# Side-chain substitutions in a minibinder against a Pseudovibrio response regulatory domain

The target is a response regulatory domain-containing protein from Pseudovibrio, and the sequence used here may represent a single domain of it. The binder is a minibinder of 64 residues.

Target sequence: MIYVIEDDPSVRDAICCLFEELGLRTKTYIDGESFLEGVSPKQSDIVFVDLALPGMNGIDLIRRLSAVTYPPQIVAMTGLPRRDLDQIFPAGNKPCIVRKPLEEKSLLQFVPA

Starting binder sequence: MTREEAREMIREQYERKLGSPNYVPYELLFRRLRREGFTAEELIELAREVGDEEFVRAIRRLMQ

Structure prediction before any mutation:
Amino acid sequence: MIYVIEDDPSVRDAICCLFEELGLRTKTYIDGESFLEGVSPKQSDIVFVDLALPGMNGIDLIRRLSAVTYPPQIVAMTGLPRRDLDQIFPAGNKPCIVRKPLEEKSLLQFVPA
Amino acid sequence: MTREEAREMIREQYERKLGSPNYVPYELLFRRLRREGFTAEELIELAREVGDEEFVRAIRRLMQ
């Protein structure tokens, strides 16, 4: 399963459309709270997390998802400059990162062909 | 989705592109609107109404 946590409806819909056209099962969530209420992601799942979420911070969501015994693959989506990301995610605990504006090929590098 | 809703979506992303990285790039926008049933020709017309000539060119490239 691919999960996408993104509050912007245009960006969320565009990502969902891309993955579904490729035959990839995708579920979307507008915030971290709704995701965690509905989902315990498996190790085989991929979770795309926008860092700039309302409510629960995307960074805190990623830390929480990473803290379980068998975490899913986590991909952060962000418009932040690289310098800020290095301060947020020190070496050794950094998720995979896709920078905004999101390009199709950047998203596809993390999903099966 | 209505034609007017599609036009507004194109306009919104065009304006966001001027000030933010949080926009839907042309390839994804085209894919999304094609899924709604709009033809490439209809989307070119809408992009011109918005004044987004760059999207017009992107649509033509994506058709090839």
């Amino acid at each position: 399963m691919i999960y996408v946590i993104e509050d912007d409806p245009s960006v969320r819909d565009a990502i969902c459309c891309l993955f579904e056209e490729l035959g990839l099962r995708t579920k979307t969530y507008i915030d971290g709270e709704s995701f965690l209420e509905g989902v315990s992601p498996k190790q085989s799942d991929i979770v795309f997390v926008d860092l700039a979420l309302p409510g629960m911070n995307g960074i805190d969501l990623i830390r929480r998802l990473s803290a379980v015994t068998y975490p899913p693959q986590i991909v952060a989506m962000t418009g932040l400059p690289r310098r800020d990301l290095d301060q947020i995610f020190p070496a050794g605990n950094k998720p995979c990162i896709v920078r905004k504006p999101l390009e199709e090929k950047s998203l596809l590098q993390f999903v099966p062909a | 989705m209505t034609r007017e809703e599609a036009r507004e979506m194109i306009r919104e992303q065009y304006e966001r592109k001027l000030g933010s990285p949080n926009y839907v790039p042309y390839e994804l926008l085209f894919r999304r609107l094609r899924r709604e049933g709009f033809t490439a020709e209809e989307l070119i017309e809408l992009a011109r109404e918005v004044g987004d000539e760059e999207f017009v060119r992107a649509i033509r490239r994506l058709m090839q």

The site on the target combines a helical face, running through S10, V11, D13, A14, C17, L18 and E21, with a loop from K100 to E103 and the helical residue E104 that follows it. The loop residue D8 lies just before the helical face. The surface thus mixes small and nonpolar side chains with several acidic ones.

The starting binder meets this site with its first helix, the loop from P21 to P25, and its second helix. Each variant is made from the best design so far, called the template, and is compared with it. All structures and binding outcomes described here are computational predictions, and none has been measured.

## 1. L18->F

The binder carrying L18->F is predicted to outperform the starting design in binding the target. Position 18 lies in the binder's first helix, where neither leucine nor phenylalanine makes a persistent contact with the target, so the contacts do not explain the gain. The larger aromatic side chain may improve packing within the binder itself. This variant becomes the template.

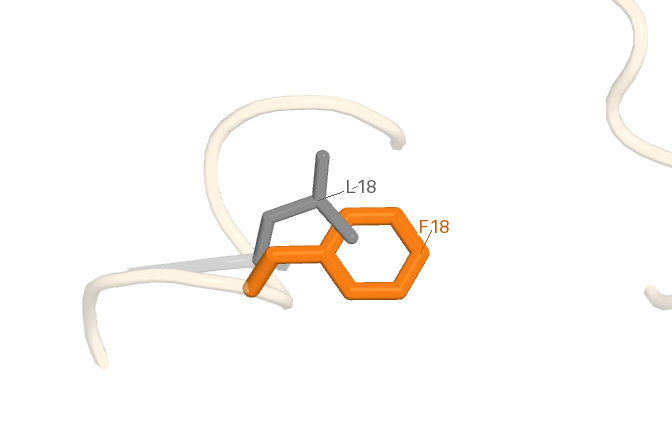
The binder substitution L18->F, with the old side chain in gray and the new one in orange; target residues, blue in the close-ups, are too distant to be drawn here. Dashes in these pictures mark polar contacts in a single prediction; the text counts only contacts that most of the models share.

## 2. E27->H/R32->S

The consequence of E27->H/R32->S for complex formation is a large predicted loss. Both positions lie in the binder's second helix. In the template, E27 rests against target E104 despite their like charges, while R32 lies across target D13 and C17.

The variant cannot be placed on the target with confidence, so its new contacts are unknown. Histidine removes a negative charge from an acidic neighborhood, and serine gives up most of the packing surface of arginine, but the loss cannot be assigned to either substitution alone. The template is retained.

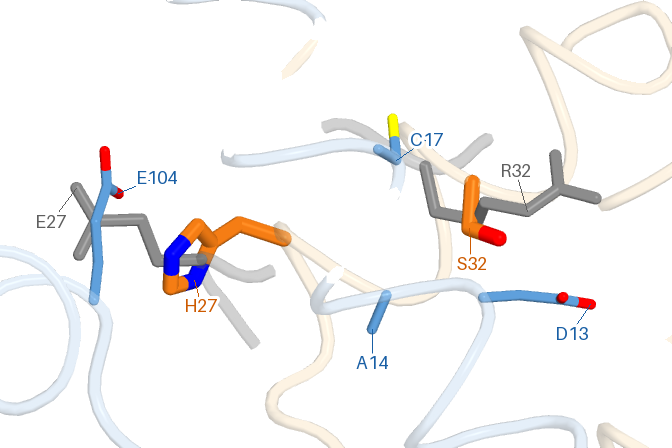
The binder substitutions E27->H/R32->S, with target D13, A14, C17 and E104.

## 3. M9->F

Predicted affinity for the target increases following M9->F. Methionine at this position in the binder's first helix has no lasting contact with the target, whereas phenylalanine packs against target S10. Elsewhere, binder R32 ceases to pack against target D13. The ring adds a little buried surface, although the appearance of a contact alongside a gain does not establish it as the cause. The substitution is carried forward.

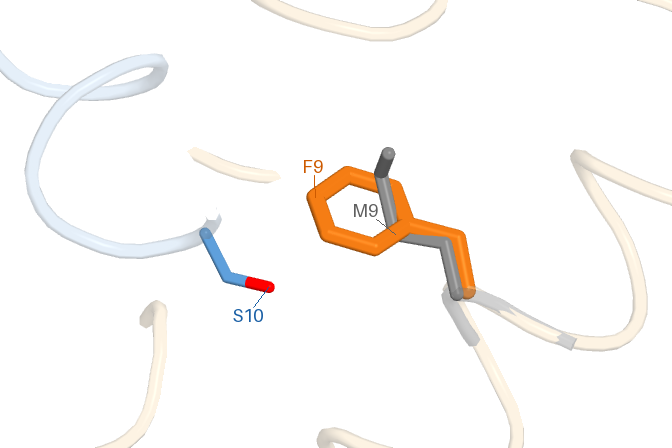
The binder substitution M9->F, with target S10.

## 4. R32->V

With R32->V, the binder is expected to bind more strongly than the template. The arginine, in the second helix, packs only against target C17 at this stage, and valine reaches both A14 and C17. A compact nonpolar side chain plausibly fits these small residues better than a long, charged one.

The surrounding contacts also shift. Binder L28 gains packing against target A14, and binder R35 exchanges its salt bridge with target E20 for one with D13, while binder Q13 loses its hydrogen bond to target S10. The benefit may therefore reflect a wider adjustment of the interface as well as the valine itself. This variant is the new template.

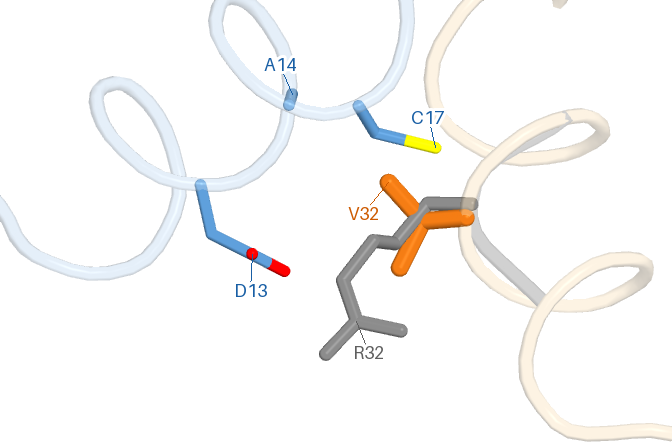
The binder substitution R32->V, with target D13, A14 and C17.

## 5. E54->D

The substitution E54->D makes no appreciable difference to predicted complex formation. Position 54 is in the binder's fourth helix, and neither residue engages the target. Shortening the side chain by a methylene group preserves its charge, a change that appears to matter little outside the interface. The template keeps E54.

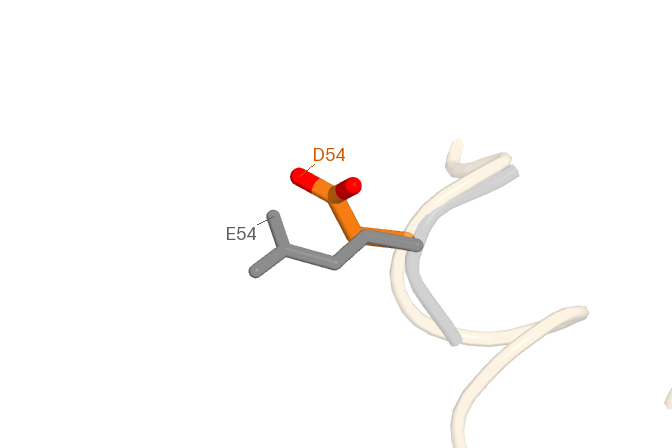
The binder substitution E54->D, with no target residue near enough to be drawn.

## 6. R16->F

Modelled affinity decreases sharply following R16->F. In the template, R16 extends from the binder's first helix to form a salt bridge with target D8. Phenylalanine cannot pair with a carboxylate, and it finds no stable contact with the target in exchange. The result suggests that this position contributes through its positive charge and reach, for which bulk is no replacement. The substitution is discarded.

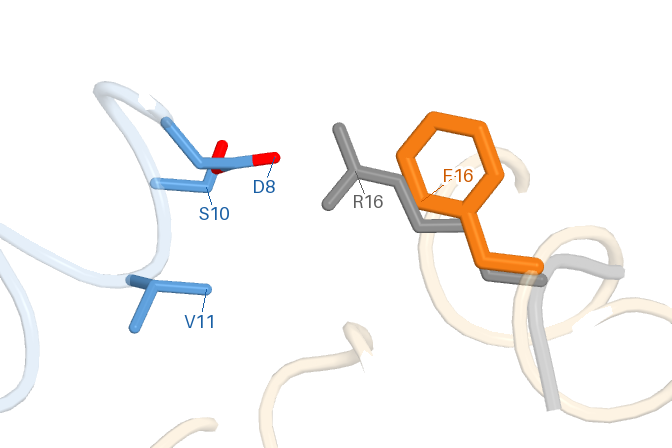
The binder substitution R16->F, with target D8, S10 and V11.

## 7. G19->T/S20->T

The binder carrying G19->T/S20->T is predicted to outperform the template. These residues sit where the binder's first helix gives way to the loop, and neither maintains contact with the target before or after the change. The contacts therefore leave the gain unexplained. Threonine is branched at its beta carbon and allows the backbone less freedom, especially relative to glycine, so it might steady the adjoining loop that does meet the target. The individual contributions are not separated, and both threonines enter the template.

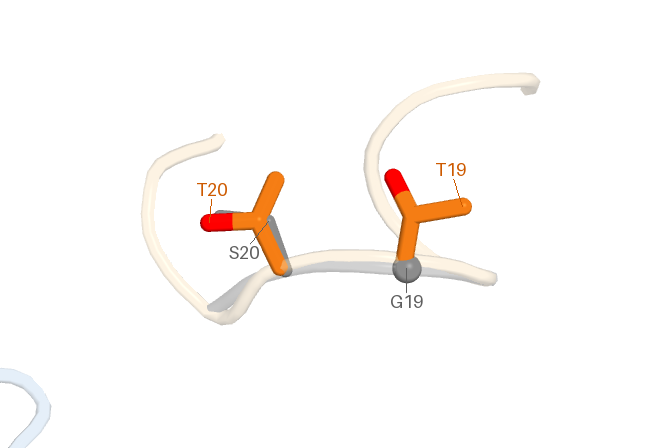
The binder substitutions G19->T/S20->T, with no target residue close enough to appear.

## 8. R35->H

For R35->H, the computed effect on complex formation is a loss. The arginine, in the binder's second helix, forms a salt bridge with target D13 and packs against C17. Histidine preserves the C17 packing and makes a hydrogen bond to target E21, but the salt bridge is gone. Because histidine is shorter and mostly uncharged at neutral pH, its hydrogen bond is probably an incomplete replacement for the ion pair. The template is unchanged.

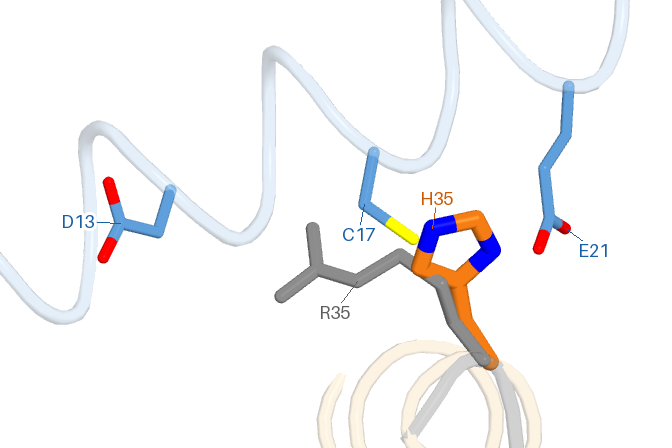
The binder substitution R35->H, with target D13, C17 and E21.

## 9. R31->Q

Following R31->Q, predicted affinity falls far below that of the template. From the binder's second helix, R31 packs against target C17, L18 and E21 and forms salt bridges with E21 and E104, linking separate helices of the target. Glutamine retains only the packing against L18. Binder R35 acquires a salt bridge with target E20, which evidently does not compensate.

Arginine appears well suited here because its aliphatic stem can cover nonpolar surface while its charged tip reaches the flanking glutamates. R31 is kept.

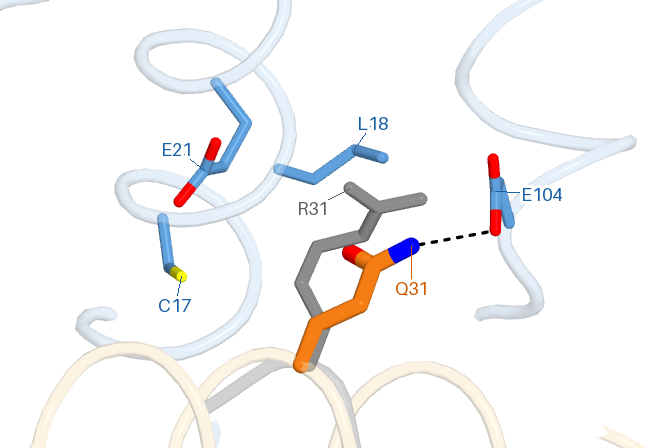
The binder substitution R31->Q, with target C17, L18, E21 and E104.

## 10. P25->R

The binder carrying P25->R is expected to underperform the template by a wide margin. The proline, in the binder's loop, packs against target P101, L102 and E103. Arginine contacts the same residues, and its backbone even forms a hydrogen bond with that of L102.

The contacts that disappear are elsewhere: binder V24 no longer packs against target S10, and binder R35 loses its salt bridge with D13. Binder E27 also moves away from the like charge of target E103, which should not in itself be a penalty. One interpretation is that the rigid proline ring holds the loop in a shape that positions the rest of the interface. The template retains P25.

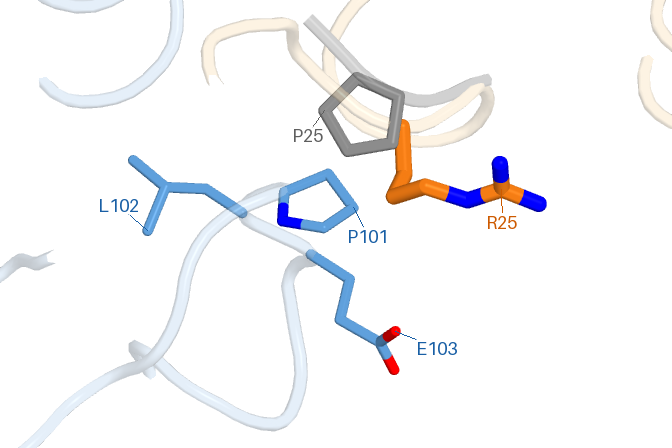
The binder substitution P25->R, with target P101, L102 and E103.

## 11. E54->D

When E54->D is introduced again, now on the template containing T19 and T20, predicted complex formation is essentially unaffected. Both acidic residues remain out of contact with the target, in agreement with variant 5. The substitution is not adopted.

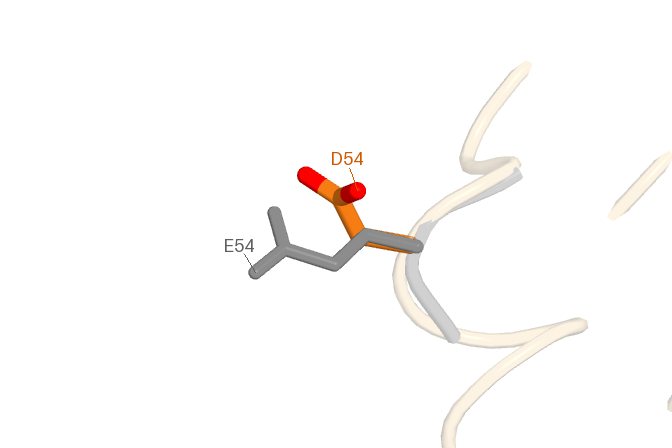
The binder substitution E54->D, with no target residue within drawing range.

## 12. R35->K

Computed affinity decreases following R35->K. Lysine keeps the positive charge and the packing against target C17, but it forms a salt bridge with target E20 in place of D13. Charge alone thus seems insufficient at this position. The longer reach and broad guanidinium group of arginine may be what allow it to engage D13 from this part of the binder's second helix. The template stays as it is.

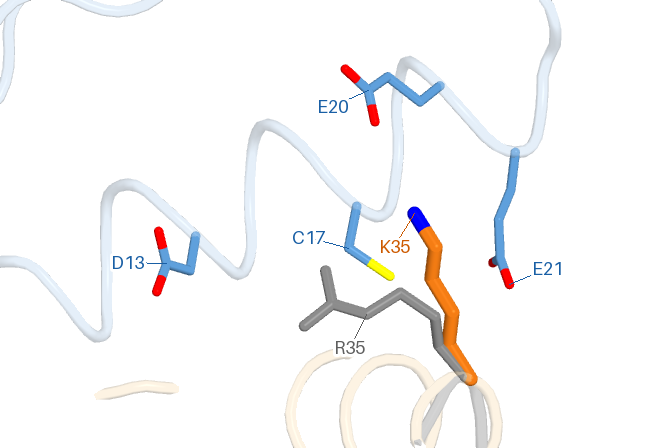
The binder substitution R35->K, with target D13, C17, E20 and E21.

## 13. F9->Y

With F9->Y, the binder approximately matches the template in predicted binding. Tyrosine packs against target S10 just as phenylalanine does, and its hydroxyl group forms no new interaction with the target. The added polar group appears to be accommodated without benefit, and F9 remains in the template.

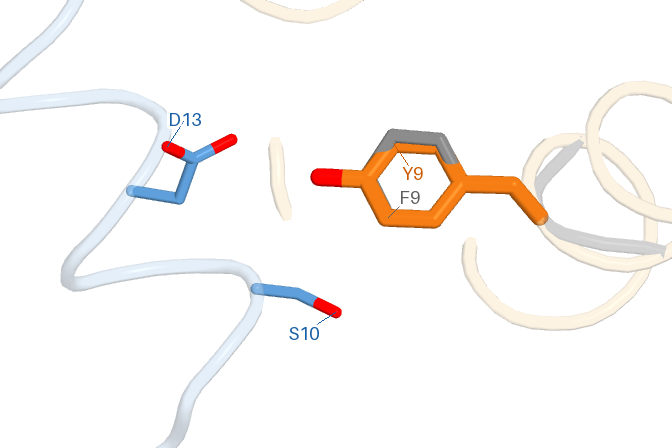
The binder substitution F9->Y, with target S10 and D13.

## 14. R16->A/T20->S

The pair R16->A/T20->S brings a large loss in modelled complex formation. Alanine in the binder's first helix cannot maintain the salt bridge with target D8, while loop position 20 stays clear of the target as either threonine or serine. Binder N22 gains a hydrogen bond to D8, and binder L28 loses its packing against target E104.

Removal of the salt bridge is the likelier cause, since replacing R16 alone in variant 6 is also very costly. A contribution from T20->S cannot be excluded, however. Neither substitution is carried forward.

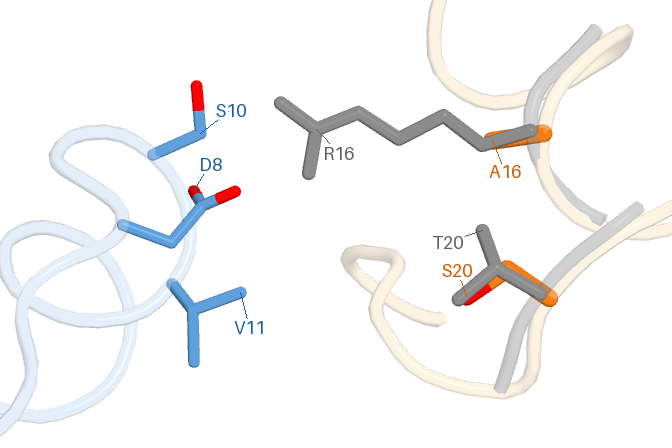
The binder substitutions R16->A/T20->S, with target D8, S10 and V11.

## 15. E12->D

Predicted affinity is maintained following E12->D. Either acidic residue at this position in the binder's first helix only grazes target S10, which is consistent with a minor role. Binder E27 and L28 both lose their packing against target E104 without an evident penalty, suggesting that these particular contacts contribute little. The template keeps E12.

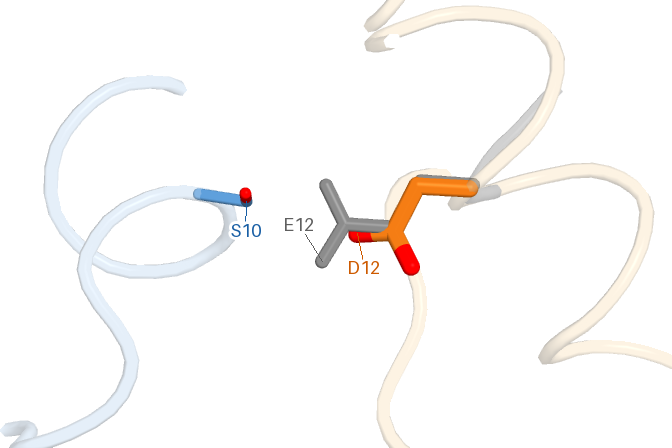
The binder substitution E12->D, with target S10.

## 16. F9->N

The binder carrying F9->N is predicted to bind about as well as the template. The smaller, polar asparagine gives up the contact with target S10, and binder L28 no longer packs against target A14.

This result qualifies variant 3. Phenylalanine is favored over methionine, yet tyrosine and asparagine perform comparably to phenylalanine. An aromatic contact with S10 is therefore not required, and the contacts do not account for the earlier gain. The template is retained.

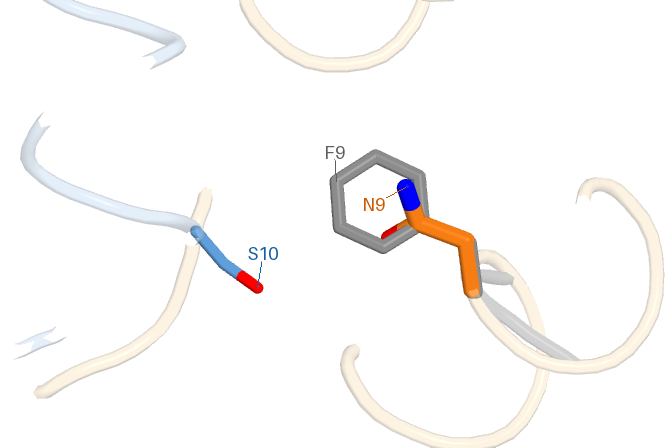
The binder substitution F9->N, with target S10.

## 17. R35->L

The predicted consequence of R35->L for complex formation is a large loss. Leucine packs against target C17 and E21 but cannot form the salt bridge with D13. Binder L28 also loses contact with target E104, and binder R31 with target C17.

Histidine, lysine and leucine all keep the C17 packing, and all lack the D13 interaction, which points to that salt bridge as the advantage of arginine. Leucine may fare worst because it offers no polar partner to the surrounding carboxylates. The template keeps R35.

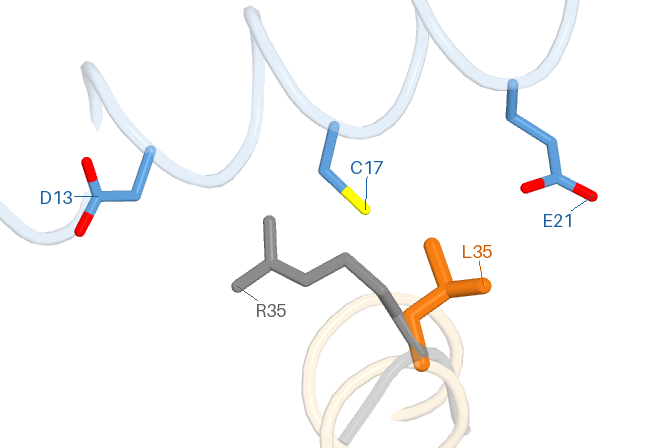
The binder substitution R35->L, with target D13, C17 and E21.

## The final design and the preferences of the target

The best design overall is variant 7, which carries M9->F/L18->F/G19->T/S20->T/R32->V relative to the start. It is predicted to bind far better than the starting binder, and its interface is modelled with confidence.

Final binder sequence: MTREEAREFIREQYERKFTTPNYVPYELLFRVLRREGFTAEELIELAREVGDEEFVRAIRRLMQ

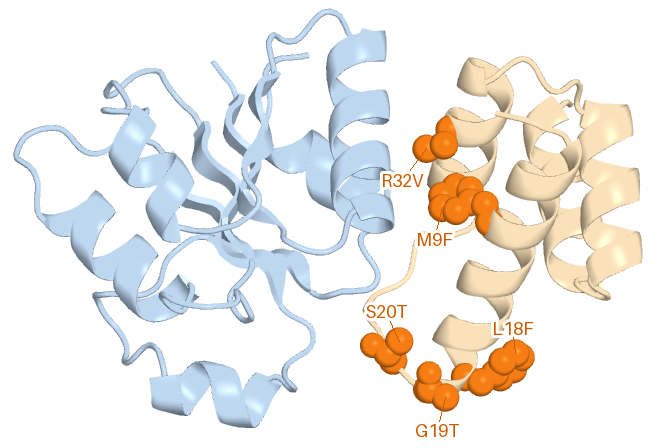
The final complex, with the target in pale blue, the binder in pale orange and the side chains that differ from the start as orange spheres.

The predictions favor a binder with a compact nonpolar center bordered by arginines. Binder R16 pairs with target D8, R31 with target E21 and E104, and R35 with target D13. Every variant that replaces one of these arginines is predicted to bind less well, including the one that conserves the charge with lysine at position 35.

Between them, binder V24, L28 and V32 cover target V11, A14, C17 and L18, and a small hydrophobic side chain is preferred to arginine at position 32. The binder's loop follows target K100 to E103, with a hydrogen bond from N22 to K100 and packing from P21, Y23 and P25. Of these loop residues only P25 is varied, and the predictions strongly favor it over arginine.

Beyond these contacts, the predictions favor phenylalanine at binder position 18 and the threonine pair at 19 and 20, for reasons that remain uncertain. Position 9 accepts phenylalanine, tyrosine or asparagine, and positions 12 and 54 accept either acidic residue. The changes to avoid are replacement of the arginines at 16, 31 and 35, loss of the proline at 25, and the combination of histidine at 27 with serine at 32.